Designing a minibinder for a Massilia PEP-CTERM protein

A phenylalanine, carried on a loop among tyrosines and a tryptophan, marks the site on our target, a PEP-CTERM sorting domain-containing protein from Massilia. All structures and outcomes here are model predictions, and experiments might show something different.

Target: MKLLKSLLLTVGVAMSFAAQAATINFSDYSGSLASVGDVHFSLAGDGEQGTPSVEGGYLFNSIDGPTYPTNSILKLAFDKNVTGVKFVFDIFGYRTTPTWSLYDANRTLISSGSLSTHADTFYDVSQFSNVRSLEFYNGGNNWYFGIKQLEYAVQAVQVPEPGILPLLGLGIAGFMMARRRSAAK

Starting binder: MEEFLKEFKEALKKDPEQALKDGGKRLFNIYLEAFDEGNEELVHETKLTPTEINDLYQEAKAQQ

The predicted pose of the binder on its target:
């Protein structure tokens, strides 16, 4: 009984740790948006300075929503290492091929790729870890783009405490073995 | 879309920068309505229009 409660608490803590996942729906916001939780938004590159804005359910690459932007890059900076990144993107035009890029804490490129010009396209780049920023580039066209949704998960601190993971593993294995012996009688 | 482009061309004659700002917002609203209604043809048209808008704007700027 006490061991089962401890196992459930341990699993609960681990699940809470994994539940540091977040989903941001930009339809929940309006106007200038500098940050949501662990994510900070900024305009990078040449052009207008200021905070990007949300309009019509999108975070835009401009201070004034869906206007002719002078900024080519929208930057999402995470306070912590993240993984599990997914997003919905629309550039609202076909002229050039927009891109996404992921960087680590040292500004080293982790990965990058092209984005479709089709409306509200979903992307799953969740396989990449140690992400500290996500940047969108409009491909050099002079038209606005936006993101509708962002998903990410905050990574656990990688400083392992001695014994905790092996003890959890032994606890689960022991519990499963006890159950098998009970069932086998 | 013909009416949007006609109005945009007239607005460019008065104030190219304001025309571009207002045009961007108006086109986005057309896109949102078309997308919500499932009007894929109009969605496609709204995504072609930004190139023409930019070209018209650059032409208007060059004449000043």
């Amino acid at each position: 009984m006490k061991l089962l409660k401890s196992l459930l608490l341990t699993v609960g803590v681990a699940m809470s740790f994994a539940a540091q996942a977040a989903t941001i729906n930009f339809s929940d916001y309006s106007g200038s948006l500098a940050s949501v939780g662990d994510v900070h938004f900024s305009l990078a590159g040449d052009g207008e300075q200021g905070t990007p804005s949300v309009e019509g359910g999108y975070l835009f690459n401009s201070i004034d929503g869906p206007t002719y932007p002078t900024n080519s890059i929208l930057k999402l900076a995470f306070d912590k290492n993240v993984t599990g990144v997914k997003f919905v993107f629309d550039i609202f035009g076909y002229r050039t091929t927009p891109t996404w890029s992921l960087y680590d804490a040292n500004r080293t490129l982790i990965s990058s790729g092209s984005l479709s010009t089709h409306a509200d396209t979903f992307y799953d780049v969740s396989q990449f870890s140690n992400v500290r920023s996500l940047e969108f580039y409009n491909g050099g066209n002079n038209w606005y783009f936006g993101i509708k949704q962002l998903e990410y998960a905050v990574q656990a601190v990688q400083v392992p405490e001695p014994g905790i993971l092996p003890l959890l593993g032994l606890g689960i294995a022991g519990f499963m073995m006890a159950r098998r012996r009970s069932a086998a009688k | 879309m013909e009416e949007f482009l006609k109005e945009f061309k007239e607005a460019l004659k008065k104030d190219p920068e304001q025309a571009l700002k207002d045009g961007g917002k108006r086109l986005f609203n057309i896109y949102l309505e078309a997308f919500d209604e499932g009007n894929e043809e109009l969605v496609h048209e709204t995504k072609l229009t930004p190139t023409e808008i930019n070209d018209l704007y650059q032409e208007a700027k060059a004449q000043q």

The phenylalanine is the target's Phe92. The 64-residue binder approaches it with its second helix, bearing Phe28 and Tyr31, and its third, bearing Lys47. Every edit is to the binder, and each mutant is built on the current lead, the best design so far.

Mutant 1. Where F28Y and I53L are made, predicted affinity slips. The binder's Phe28 ordinarily rests against the target's Gly56, Tyr58, Phe60, Pro66 and Phe92, while Ile53 has no steady partner. A hydroxyl may be awkward in that largely nonpolar patch, but the mutant cannot be placed reliably, so the cause is uncertain.

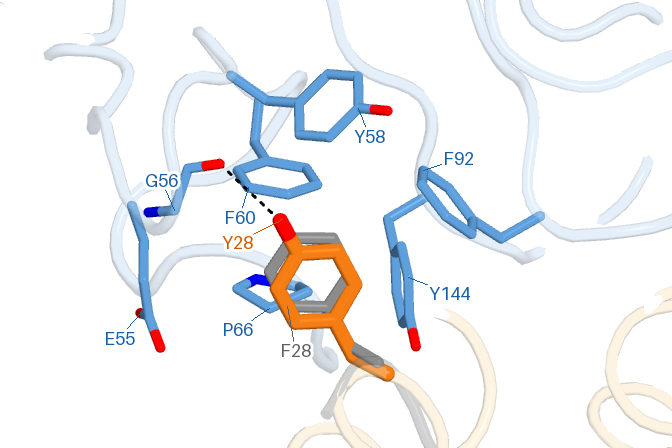
F28Y near the target's Tyr58, Phe60, Pro66 and Phe92, with the old side chain gray, the new one orange and target residues blue. Each close-up shows one of several predicted models, with close polar atoms joined by dashes; only those that persist from model to model count as bonds in the text.

Mutant 2. G24S, N39D and P50T make predicted binding stronger. Ser24 trades glycine's backbone hydrogen bond to the target's Tyr144 for packing against Thr67 and Tyr144. Thr50 only grazes the target's Trp143, where proline packed, and loop position 39 stays out of contact. The binder's Thr51 gains a hydrogen bond to the target's Tyr94 backbone. Removing a proline may relax the third helix, though no edit is isolated. This becomes the current lead.

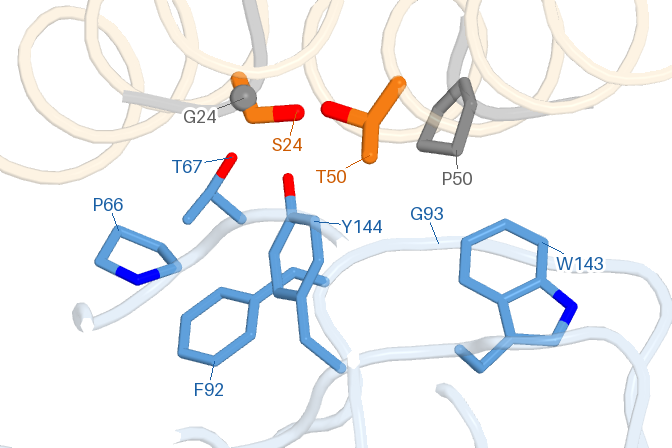
G24S and P50T with the target's Thr67, Phe92, Trp143 and Tyr144.

Mutant 3. F28R, F35N and Q58T leave the modelled hold on the target much looser than the current lead's. Arg28 forms a salt bridge with the target's Glu55 but gives up Tyr58, Pro66 and Phe92. Asn35 hydrogen-bonds to the target's Asp120 instead of packing there, and position 58 loses a faint contact. The binder's Lys25 also lets go of the target's Asp64. The new polar bonds seem poor payment for these losses.

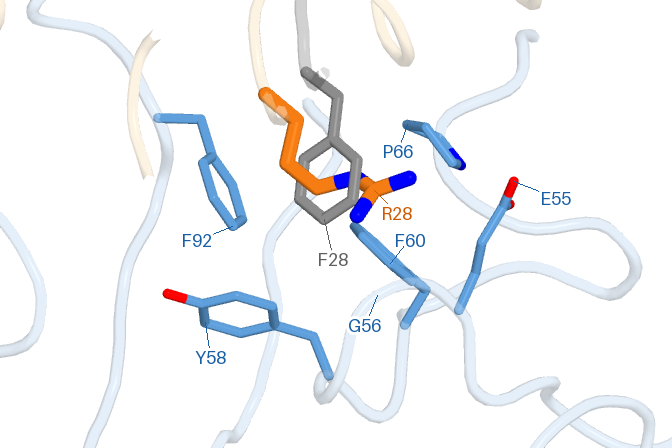
F28R beside the target's Glu55, Tyr58, Phe60 and Phe92.

Mutant 4. With K25Q and Q58E, computed affinity falls sharply, and no dependable pose emerges. In the current lead, Lys25 pairs with the target's acidic Glu55 and Asp64, whereas the binder's Gln58 merely brushes the target's Asn142. Neutral glutamine cannot form salt bridges, making position 25 the likelier culprit.

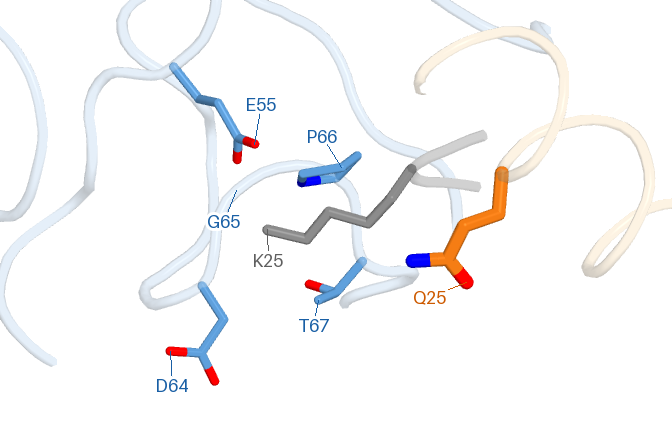
K25Q near the target's Glu55, Asp64 and Pro66.

Mutant 5. L20V, S24I and F28Y make predicted binding far weaker, and the binder sits differently. Position 20 moves from the target's Tyr68 to Gly56. Ile24 reaches the target's Phe60 and Phe92, former partners of Phe28, while Tyr28 shifts toward Gly93, Asn142 and Tyr144. These fresh contacts apparently fail to replace the original fit.

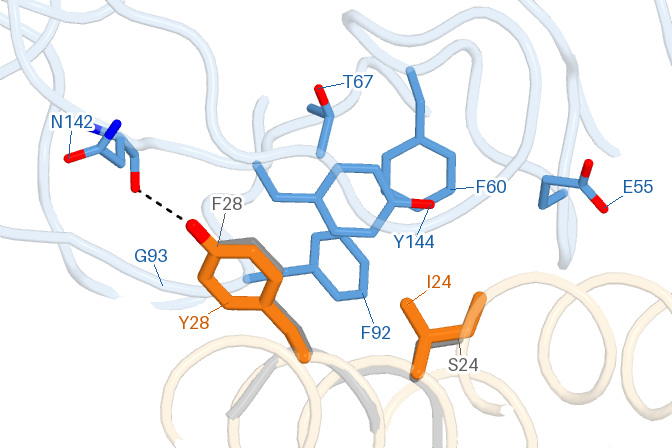
F28Y and S24I with the target's Phe60, Phe92, Asn142 and Tyr144, the old binder laid onto the new pose.

Mutant 6. S24W and Y57L leave the predicted hold about as it was. Trp24 lies against the target's Thr67 and Tyr144 just as serine does, suggesting room for a large ring. Leu57 only skims the target's Tyr68, where tyrosine packed. The edits could be neutral or could offset each other. The current lead stays.

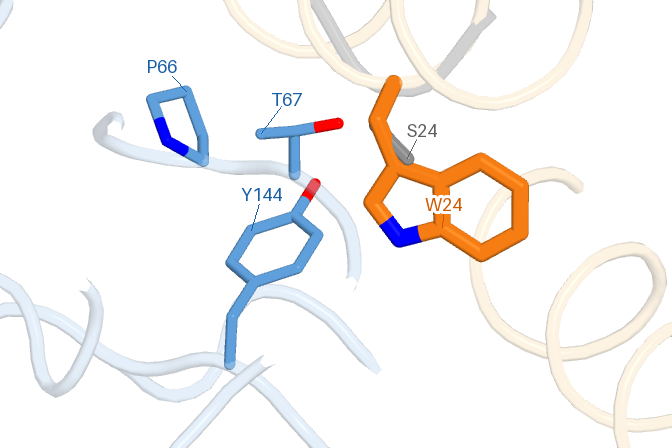
S24W beside the target's Pro66, Thr67 and Tyr144.

Mutant 7. Where L20K and S24I are made, modelled affinity drops steeply, with no trustworthy placement. Lysine puts a charge where the binder's Leu20 covers the target's Tyr68 ring. Isoleucine's branching may also fit badly by the target's Thr67 and Tyr144, although bulk alone is an unlikely explanation after Trp24.

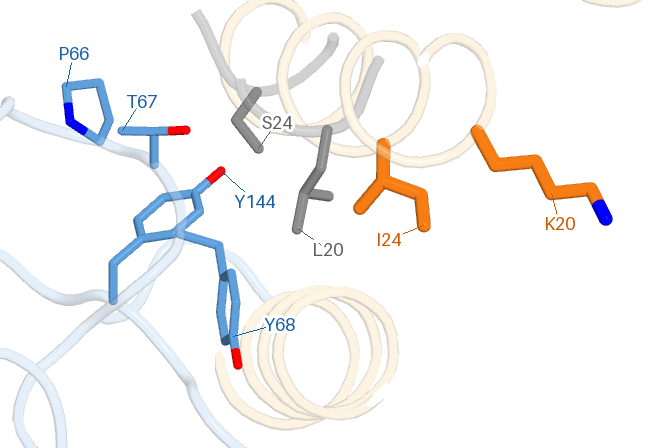
S24I and L20K, laid onto the earlier pose, near the target's Thr67, Tyr68 and Tyr144.

Mutant 8. Y31N and K47Q make computed binding weaker. The binder's Tyr31 and Lys47 both engage the target's Asp90, through a hydrogen bond and a salt bridge respectively. Short Asn31 loses that bond and scarcely reaches the target's Phe92. Gln47 retains its packing but loses both the bridge and a bond to the target's Thr117 backbone. Leaving Asp90 unpartnered plausibly explains the decline.

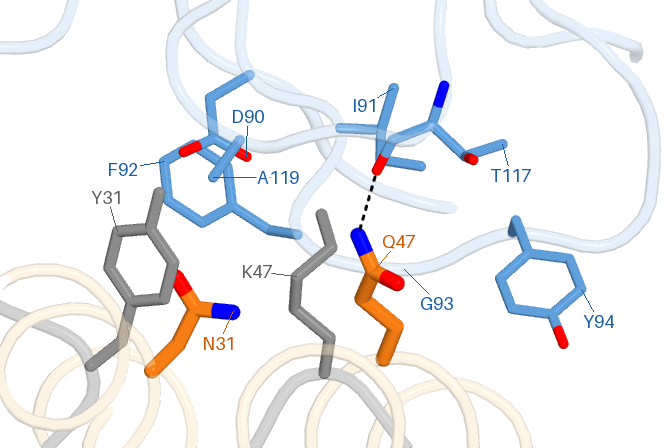
K47Q and Y31N around the target's Asp90, Phe92 and Thr117.

Mutant 9. F28W and Y31Q leave the predicted grip considerably looser. Trp28 keeps the aromatic partners of phenylalanine but loses the target's Glu55 and Gly56. Gln31 still meets the target's Phe92, without tyrosine's bond to Asp90 or contact with Ala119. Either an oversized ring or the missing bond could be responsible.

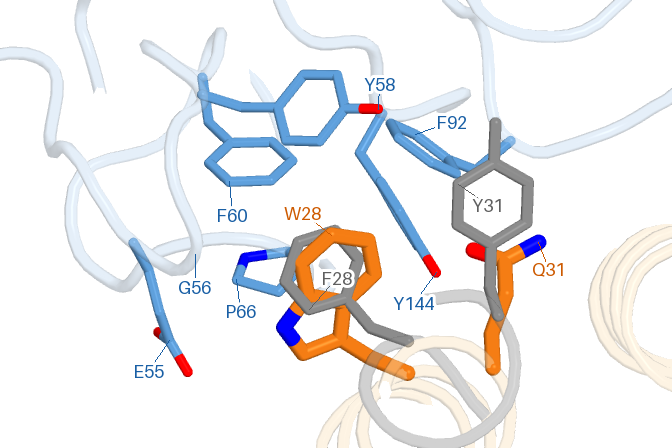
F28W and Y31Q with the target's Tyr58, Phe60, Pro66 and Phe92.

Mutant 10. Where L20E and D55E are made, expected affinity plunges and the pose is unresolved. Glu20 replaces a nonpolar partner of the target's Tyr68 with a charge. Glu55 of the binder keeps the charge with which aspartate pairs with the target's Arg95, so position 20 is more suspect.

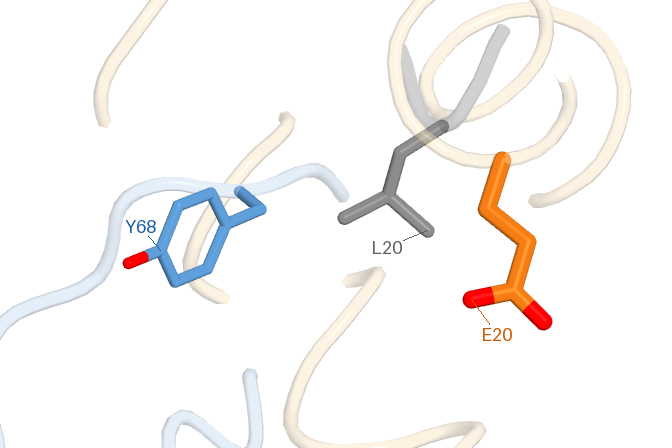
L20E, laid onto the earlier pose, beside the target's Tyr68.

Mutant 11. S24E and L48K make predicted binding much weaker, again without a reliable pose. Both bring charge to aromatic neighbours: the binder's Ser24 lies against the target's Tyr144, and Leu48 against its Tyr94. Shedding water from either charge could be costly, but their effects cannot be separated.

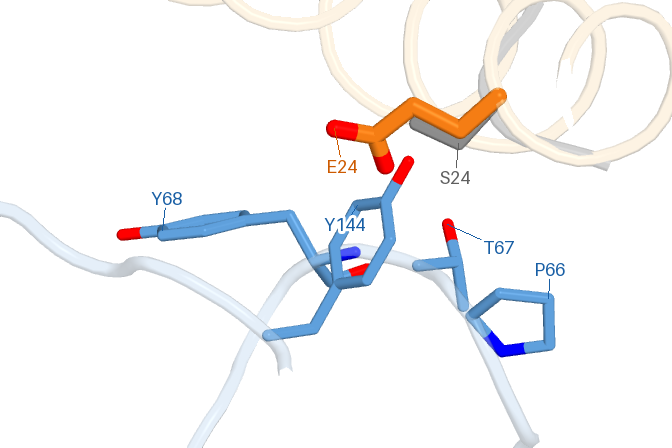
S24E, laid onto the earlier pose, near the target's Thr67, Tyr68 and Tyr144.

Mutant 12. F35K and L48I leave the modelled hold tighter. Where phenylalanine packed against the target's Ala119 and Asp120, Lys35 forms a salt bridge with Asp120 and a hydrogen bond with Tyr58, despite the target's like-charged Lys148 nearby. Ile48 keeps leucine's contact with the target's Tyr94. Better charge pairing probably accounts for the gain, and both edits enter the current lead.

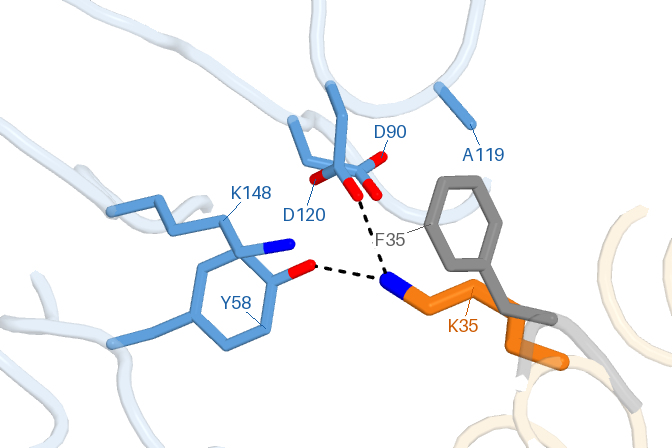
F35K among the target's Tyr58, Asp120 and Lys148.

Mutant 13. Where L20M and F28D are made, computed affinity falls a long way, and no convincing pose appears. Methionine keeps position 20 nonpolar, but aspartate removes the binder's ring from the target's Phe60 and Phe92 and would put negative charge near its Glu55. That is the more likely cause.

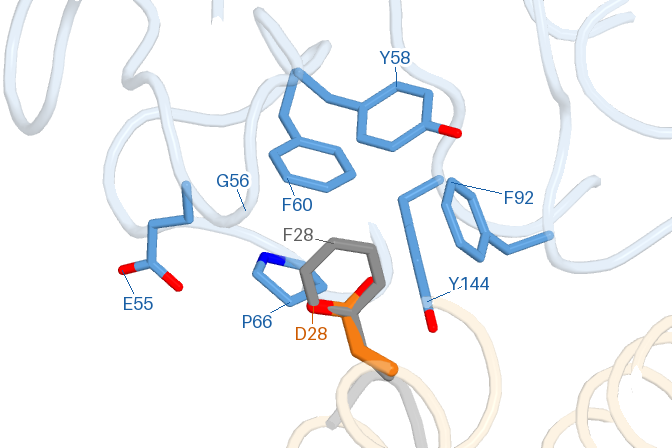
F28D near the target's Glu55, Phe60, Pro66 and Phe92.

Mutant 14. E40D and I48L make predicted binding stronger. Position 40 has no steady target contact before or after, and the restored Leu48 lacks isoleucine's contact with the target's Tyr94. Elsewhere, the binder's Lys47 gains a bond to the target's Ile91 backbone and Thr50 meets its Tyr68, while other contacts lapse. The edited residues' own contacts do not explain the result. This becomes the current lead.

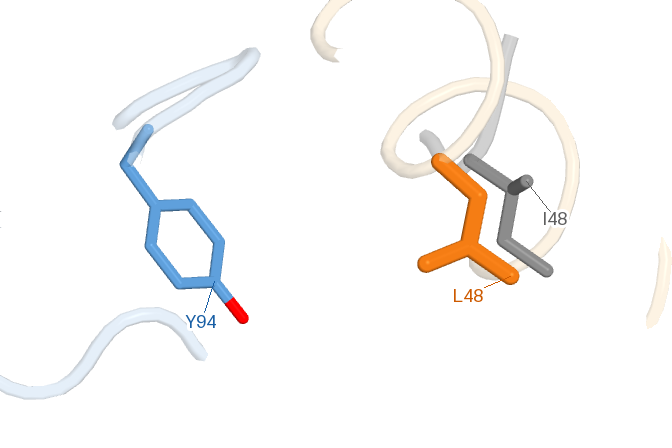
I48L beside the target's Tyr94.

Mutant 15. T51I and N54D leave the predicted hold looser. Ile51 loses threonine's hydrogen bond to the target's Tyr94 backbone and only brushes Arg95 and Trp143. Asp54 gains a salt bridge with the target's Arg95 but loses asparagine's bond to Asn142 and packing on Tyr68. The bridge apparently does not compensate.

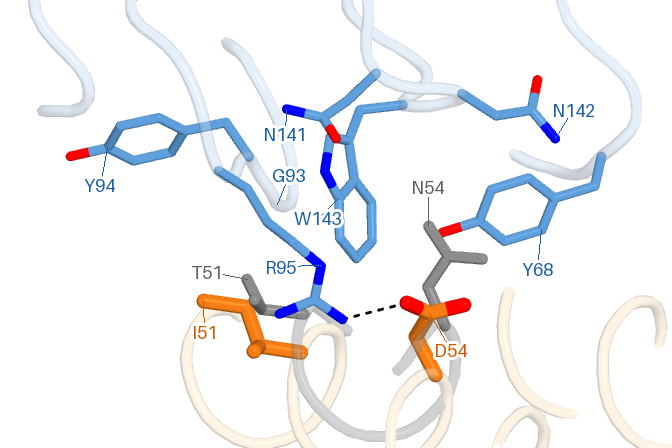
T51I and N54D with the target's Tyr68, Tyr94, Arg95, Asn142 and Trp143.

The best design overall is mutant 14, carrying G24S, F35K, N39D, E40D and P50T, with leucine back at 48. Its interface is modelled with confidence, and it is predicted to bind far better than the start.

Final binder: MEEFLKEFKEALKKDPEQALKDGSKRLFNIYLEAKDEGDDELVHETKLTTTEINDLYQEAKAQQ

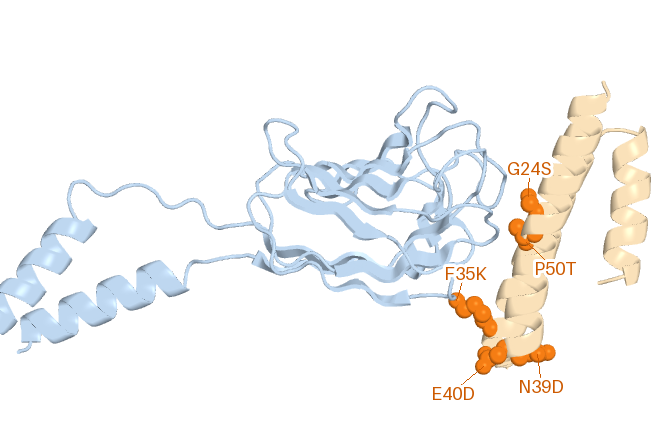
The final complex, with the target pale blue, the binder pale orange and side chains that differ from the start as orange spheres.

What does this target want? Since edits always come in groups, each preference is an inference. The predictions favor phenylalanine at binder position 28, against the target's Tyr58, Phe60, Pro66 and Phe92, and leucine at 20, against its Tyr68. They favor lysines facing the target's acids: 25 for Glu55 and Asp64, 35 for Asp120, and 47 for Asp90, supported by the binder's Tyr31.

Along the third helix, they favor the binder's Thr50 by the target's Tyr68, Thr51 and Asn54 as hydrogen-bond partners for its Tyr94 backbone and Asn142, and Asp55 opposite its Arg95. Binder position 24 accommodates serine and apparently tryptophan. The predictions argue against charge at 20, isoleucine or glutamate at 24, any of the tested replacements for Phe28, and trading established packing and hydrogen bonds for a new salt bridge at 28 or 54.